Reshaping a minibinder against YciF

The starting design was a helical minibinder of 63 residues, aimed at the protein YciF from an unclassified Neochlamydia. The model could not settle on how it sat against this target. All structures and binding effects described here were calculated, and none was measured.

Target sequence, possibly a single domain of the protein: MKLTSMEDLLVYELQDLLSGEMQMVEALPLMQKAASHPELKAAFEKHLQETKQQVKRLEIALSYLDAEVSHTTVCKAMKGMIAEGEEIIKIHAPDDLKDAGLIGAAQKIEHYEIAGYGTAKAHAAWLSLDEVVNLLDETLQEEASTDKKLTKLAEGSMFTSGINKQASK

Starting binder: RERTPAERALYREMARLLHYGTATDEDLERFLRETEGDPNVPRLLRRLTAETLEAQRRARAAQ

Computed backbone of the complex, before any changes:
């Protein structure tokens, strides 16, 4: 592949993001099944539905650019982060500790996506592709919201565990 | 293969309708008919249009 323009770079970035979102569509059900806390399970399930819409938005963005889905692109960063999340799923650990691990794995992915969508959005803005900017911003807002929800769950899980342990003395 | 301004406008309008969810069945059907055999239409755009039409038809049938 040869990149000779900002438009070529944006197409490459969107194809990479699309690969990552498709991988997340496969990974999120496994994370949801492995999670124990009902609110964490619900967060993964909600994010699965959002991720399916994010795939569609990326496909629409690519069509604005007269581009296609790349069948050979595999986002290596996402593959690695999902593999780390799968290791957490397999670790034998108390439920609360495993949930804390799953939240951390999910937040790494969210921050990666926030950086990726932010970069692509900036390039789309440079190209004056307002419709692409709007599509990417919708997803960026969803990723940021998910990250905040996961932070709240992690803090509550630590607080809840600490209080319960202290009370049971 | 280079697209004319008119072709780009046509494809861009359908992409906007898909993005905002405002395409009627008639809009989707017309696009698919008008771009059948069109070598310049993005294949991805036609696929998304067809999928949206099928989804809208299913939703009406379920009502």
């Amino acid at each position: 592949m040869k990149l000779t323009s900002m438009e070529d770079l944006l197409v490459y970035e969107l194809q990479d993001l699309l690969s990552g979102e498709m991988q997340m569509v496969e990974a999120l059900p496994l994370m949801q099944k492995a999670a124990s806390h009902p609110e964490l399970k619900a967060a993964f399930e909600k994010h699965l539905q959002e991720t399916k819409q994010q795939v569609k938005r990326l496909e629409i963005a690519l069509s604005y650019l007269d581009a296609e889905v790349s069948h050979t692109t595999v986002c290596k960063a996402m593959k690695g982060m999902i593999a780390e999340g799968e290791e957490i799923i397999k670790i034998h650990a108390p439920d609360d500790l495993k949930d804390a691990g799953l939240i951390g794995a999910a937040q790494k992915i969210e921050h990666y996506e926030i950086a990726g969508y932010g970069t692509a959005k900036a390039h789309a803005a440079w190209l004056s592709l307002d419709e692409v900017v709007n599509l990417l911003d919708e997803t960026l807002q969803e990723e940021a919201s998910t990250d905040k929800k996961l932070t709240k769950l992690a803090e509550g899980s630590m607080f809840t565990s600490g209080i319960n342990k202290q009370a049971s003395k | 293969r280079e697209r004319t301004p008119a072709e780009r406008a046509l494809y861009r309008e359908m992409a906007r309708l898909l993005h905002y969810g405002t395409a009627t069945d008639e809009d989707l059907e017309r696009f698919l008919r008008e771009t059948e055999g069109d070598p310049n239409v993005p294949r991805l755009l036609r696929r998304l249009t067809a999928e949206t039409l099928e989804a809208q038809r299913r939703a009406r049938a379920a009502q």

Each round altered the binder and compared the result with the reference, meaning the best design up to that point.

Round 1 changed R to Q at position 43 and A to E at position 55, both in the third helix, where neither had contacts that could be assigned. The pair was predicted to be advantageous and became the reference. The binder now had a defined pose, with Q43 grazing target E68 and E55 making no lasting contact. Neither change can be credited alone.

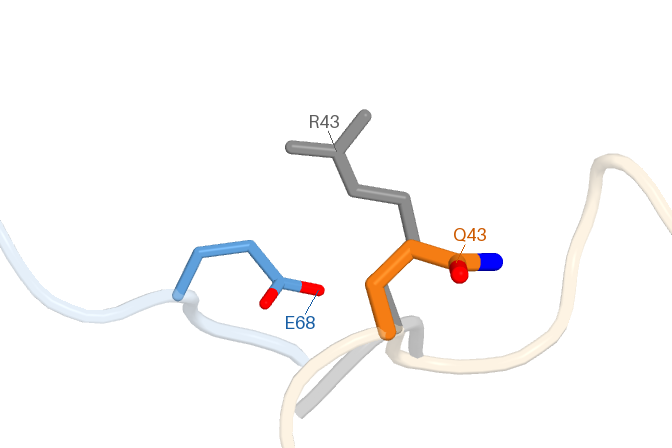
R to Q at binder position 43 near target E68, with the old side chain gray, the new one orange and target residues blue. Only one of the repeated predictions is pictured each time, with dashes for its possible hydrogen bonds; the discussion ignores those that don't recur across predictions.

Round 2 tried H to Y at position 19, in the first helix. The histidine lay against target L135 and hydrogen-bonded to target E138. Predicted affinity fell, and the variant could not be placed reliably. The larger, rigid ring may have been hard to accommodate.

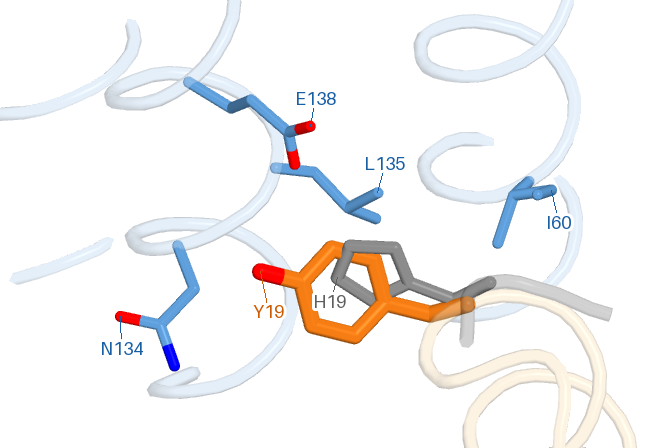
H to Y at position 19, with target I60, N134, L135 and E138.

Round 3 replaced the same histidine, H to M at position 19. This was predicted to be tolerated, but it was not kept. Methionine rested on target Q53, K56 and R57 instead, while binder Y20 picked up a hydrogen bond to E138. A flexible side chain could perhaps find another resting place where tyrosine could not.

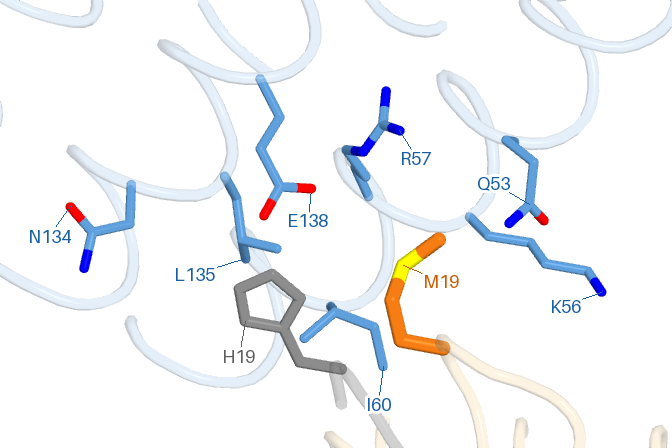
H to M at position 19, with target Q53, K56, R57, L135 and E138.

Round 4 changed L to F at position 44, in the third helix. The leucine lay against target E59 and V69, with a backbone hydrogen bond to target E68. Predicted affinity was about level, so the reference stood. Phenylalanine touched target E59, S63, E68 and V69, but the hydrogen bond went, as did the packing of binder L45 on S63 and binder L48 on E59. Gains and losses apparently cancelled.

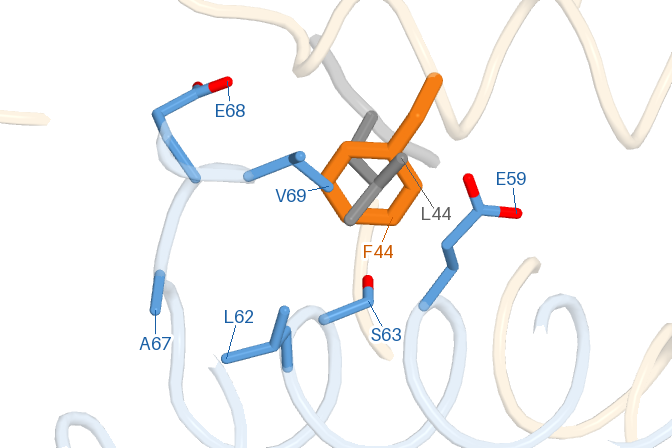
L to F at position 44, with target E59, S63, E68 and V69.

Round 5 made the change L to K at position 17, a first-helix site with no regular target contact. Predicted affinity rose sharply, and this became the reference. The lysine also stayed off the target, but binder E55 formed a salt bridge with target K56, while binder E51 came close to the like-charged target E59. The effect was presumably indirect, perhaps because lysine favored a better arrangement of the binder's helices.

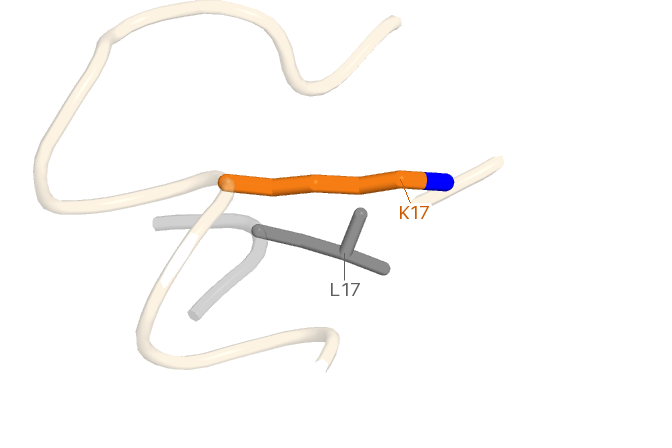
L to K at position 17, with no target residue near enough to draw.

Round 6 combined R to I at position 12 with R to N at position 47. In the first helix, R12 brushed target Y64 and E131; in the third, R47 formed a salt bridge with target E68. The pair was predicted to be severely damaging. I12 only skimmed Y64, and N47 had no lasting partner. Removing positive charges beside an acidic surface is a plausible cause, though the separate costs are unknown.

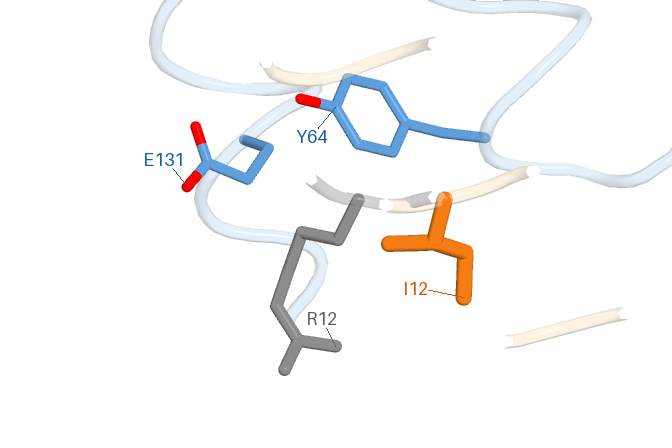
R to I at position 12, with target Y64 and E131.

Round 7 tested T to R at position 52, where the third helix lightly touched target K56. The calculation disfavored it. The arginine found no partner, binder L18 and L44 lost their packing on target I60 and S63 respectively, and binder R47 switched from target E68 to E59. A positive charge near K56 may have nudged the helix aside.

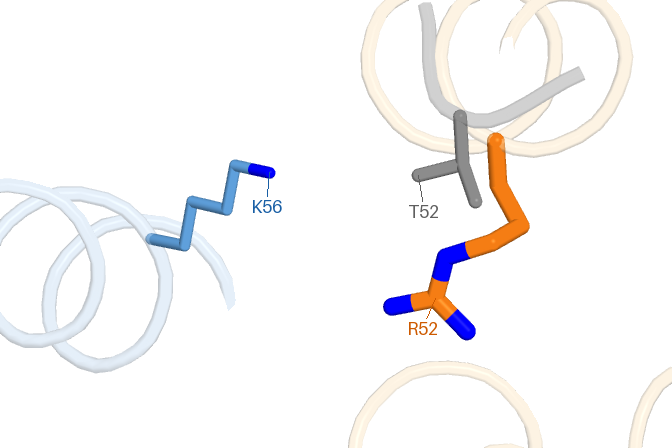
T to R at position 52, with target K56.

Round 8 changed R to V at position 3, in the binder's opening loop. The arginine lay against target D66 and made a salt bridge with it. The change was predicted to weaken binding. Valine made no lasting contact, and although binder R8 took over the bridge to D66, binder R47 lost its bridge to target E68. The long, positive side chain probably helped tether this end of the binder.

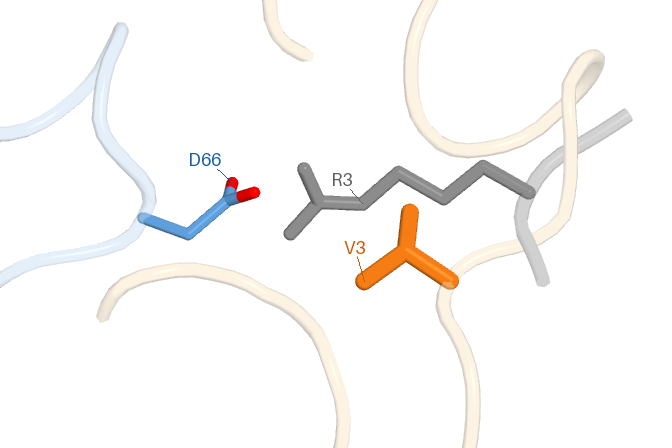
R to V at position 3, with target D66.

Round 9 introduced P to R at position 42, in the loop before the third helix, where proline grazed target S63 and D66. Predicted affinity dropped steeply, and no dependable pose remained. Such light contacts hardly explain the loss; proline's rigid backbone may have positioned the start of the helix.

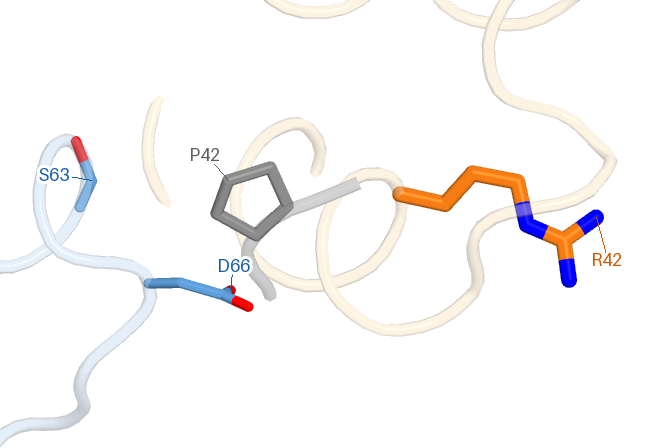
P to R at position 42, overlaid on the earlier design's pose, with target S63 and D66.

Round 10 tried L to E at position 44. The leucine by now nestled among target E59, L62, S63, E68 and V69, retaining its backbone hydrogen bond to E68. The calculation strongly disfavored the change and gave no clear placement. Glutamate would probably bury a negative charge against nonpolar L62 and V69, with acidic residues alongside.

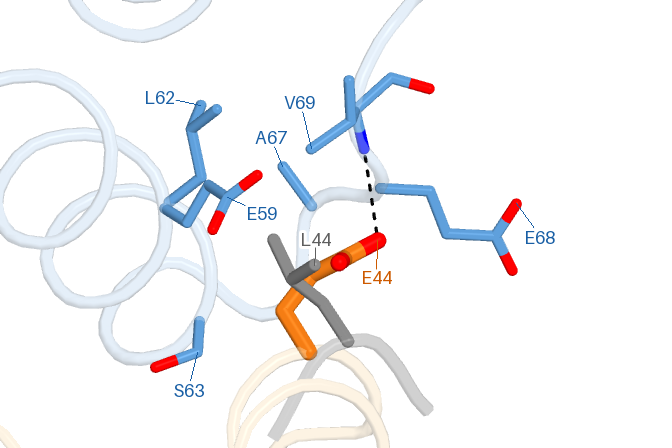
L to E at position 44, with target E59, L62, S63, E68 and V69.

Round 11 changed E to P at position 2, a loop residue that did not engage the target. This was predicted to be damaging. Proline made no lasting contact either, so the contacts offer no explanation.

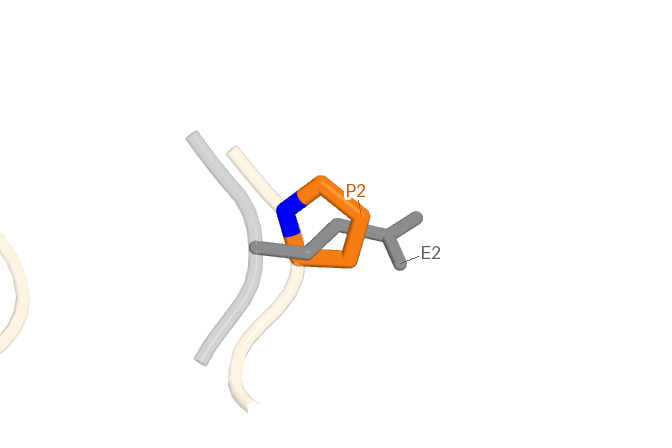
E to P at position 2, with no target residue close enough to show.

Round 12 substituted L to N at position 48, in the third helix, where leucine rested on target E59 and I60. It was predicted to weaken binding greatly, and the pose became uncertain. A short, polar side chain would likely be a poor cover for nonpolar I60.

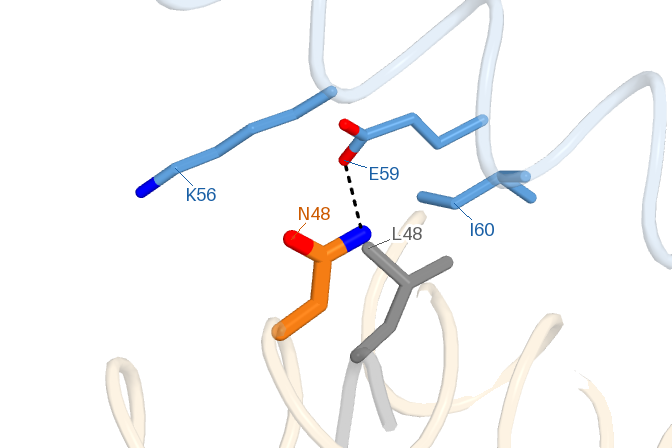
L to N at position 48, with target K56, E59 and I60.

Round 13 made the change A to V at position 15, where the first helix met target Y64. It was predicted to strengthen binding and became the reference. Valine reached both S63 and Y64 of the target, and binder R12 and R16 also settled against Y64. Binder R3 traded its salt bridge with target D66 for a hydrogen bond to that residue's backbone, while binder L18 left target I60 and binder H19 lost its bond to target E138. The extra nonpolar bulk probably filled space beside the tyrosine ring, outweighing those losses.

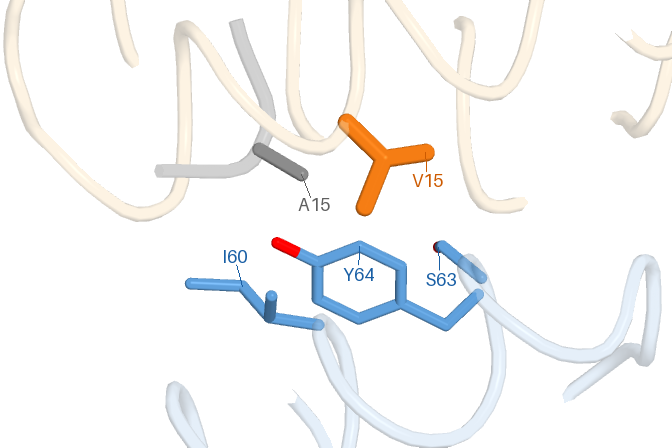
A to V at position 15, with target I60, S63 and Y64.

Round 14 tested T to V at position 49, a third-helix residue without a steady target partner. The change was predicted to be neutral and was not carried forward. Valine is similar in shape to threonine and likewise stayed out of the interface.

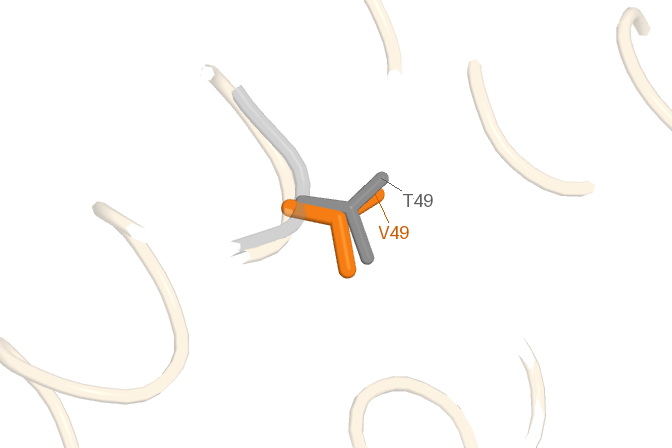
T to V at position 49, with no target residue within drawing range.

Round 15 paired R to D at position 3 with L to M at position 44. R3 hydrogen-bonded to the backbone of target D66, while L44 lay against target E59, L62, E68 and V69 and kept its backbone bond to E68. Predicted affinity fell heavily, and the model could no longer place the binder with confidence. Aspartate may have been repelled by D66, and methionine may have fitted less snugly, but their effects cannot be separated.

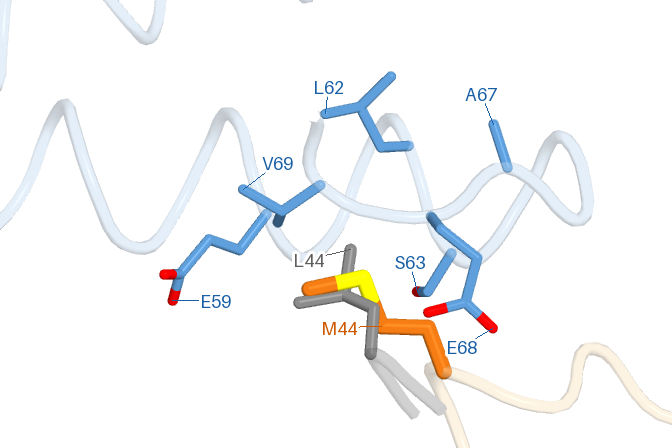
L to M at position 44, with target E59, L62, E68 and V69.

Round 16 changed L to I at position 44, starting from those same leucine contacts. The calculation disfavored it. Isoleucine kept all of leucine's partners, although binder R3 lost its hydrogen bond to target D66. Since phenylalanine had been tolerated, the difficulty was probably shape rather than size: isoleucine branches close to the backbone and suits a helix less well.

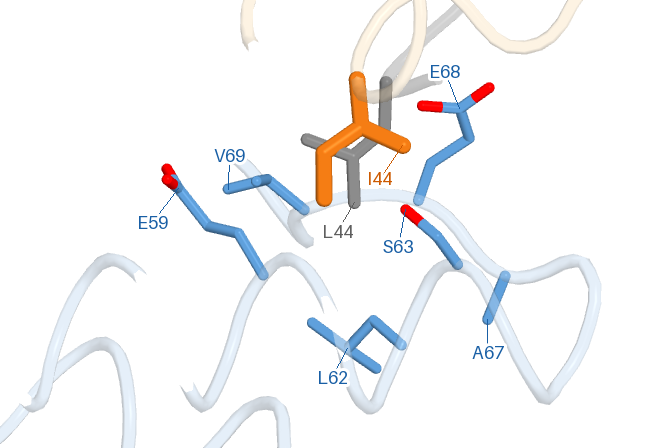
L to I at position 44, with target E59, L62, E68 and V69.

Round 17 combined L to A at position 10, in the first helix, with E to D at position 34, in the second. Neither original residue engaged the target. The pair was predicted to be tolerated, without displacing the reference. Both new residues stayed off the target, and the loss of binder R3's bond to target D66 and binder L44's packing on target L62 had no evident cost.

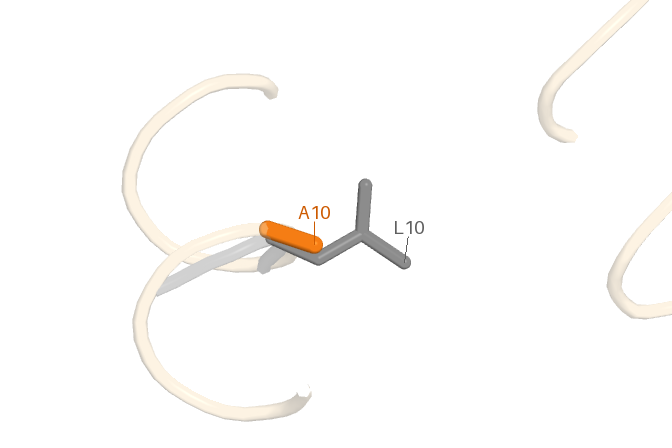
L to A at position 10, with no target residue near enough to appear.

Round 18 tried L to R at position 48, where leucine still lay on target E59 and I60. This was predicted to be highly damaging and left no trustworthy pose. Although arginine could in principle pair with E59, this result and that for asparagine suggest that nonpolar packing on I60 mattered more.

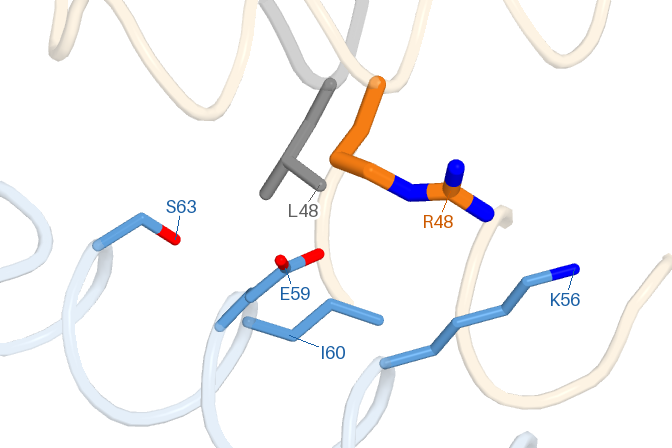
L to R at position 48, with target K56, E59, I60 and S63.

The best design overall was the reference from round 13, carrying V15, K17, Q43 and E55. Its predicted binding was far stronger than that of the start, and its interface was modelled with confidence.

Final binder: RERTPAERALYREMVRKLHYGTATDEDLERFLRETEGDPNVPQLLRRLTAETLEEQRRARAAQ

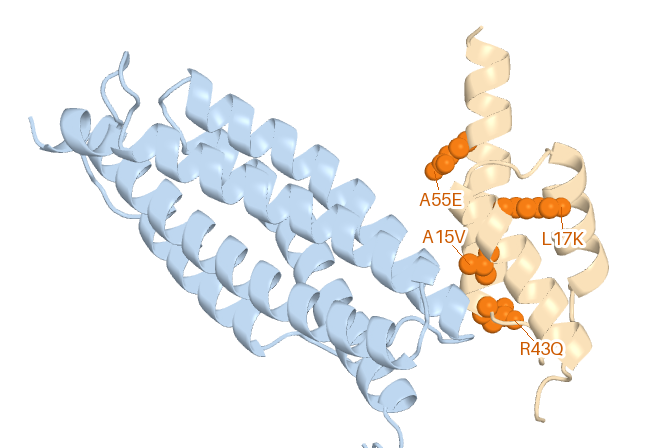
The whole final complex, with the target pale blue, the binder pale orange and side chains that differ from the start as orange spheres.

Against this target, the predictions favor nonpolar packing surrounded by complementary charges. Binder positions 44 and 48 appear central, covering target E59, I60, L62 and V69, and leucine suits both, with phenylalanine tolerated at 44. Position 15 favors valine over alanine beside target S63 and Y64. Histidine at 19 lies against target I60, Y64, E131 and L135 and hydrogen-bonds to Y64; methionine was an acceptable substitute in an earlier pose. Around this core, the modelled interface uses binder arginines at 3 for the backbone of target D66, at 12 for Y64, at 16 for Y64 and E131, and at 47 for E59, with binder glutamate 55 facing target K56 and the backbones of binder 43 and 44 bonding to target E68.

The predictions also favor lysine over leucine at binder position 17 and keeping proline at 42, though neither has much direct contact. They argue against polar or charged side chains at 48, glutamate or isoleucine at 44, tyrosine at 19, arginine at 52, proline at 2, and stripping away the arginines that face the target's acidic residues.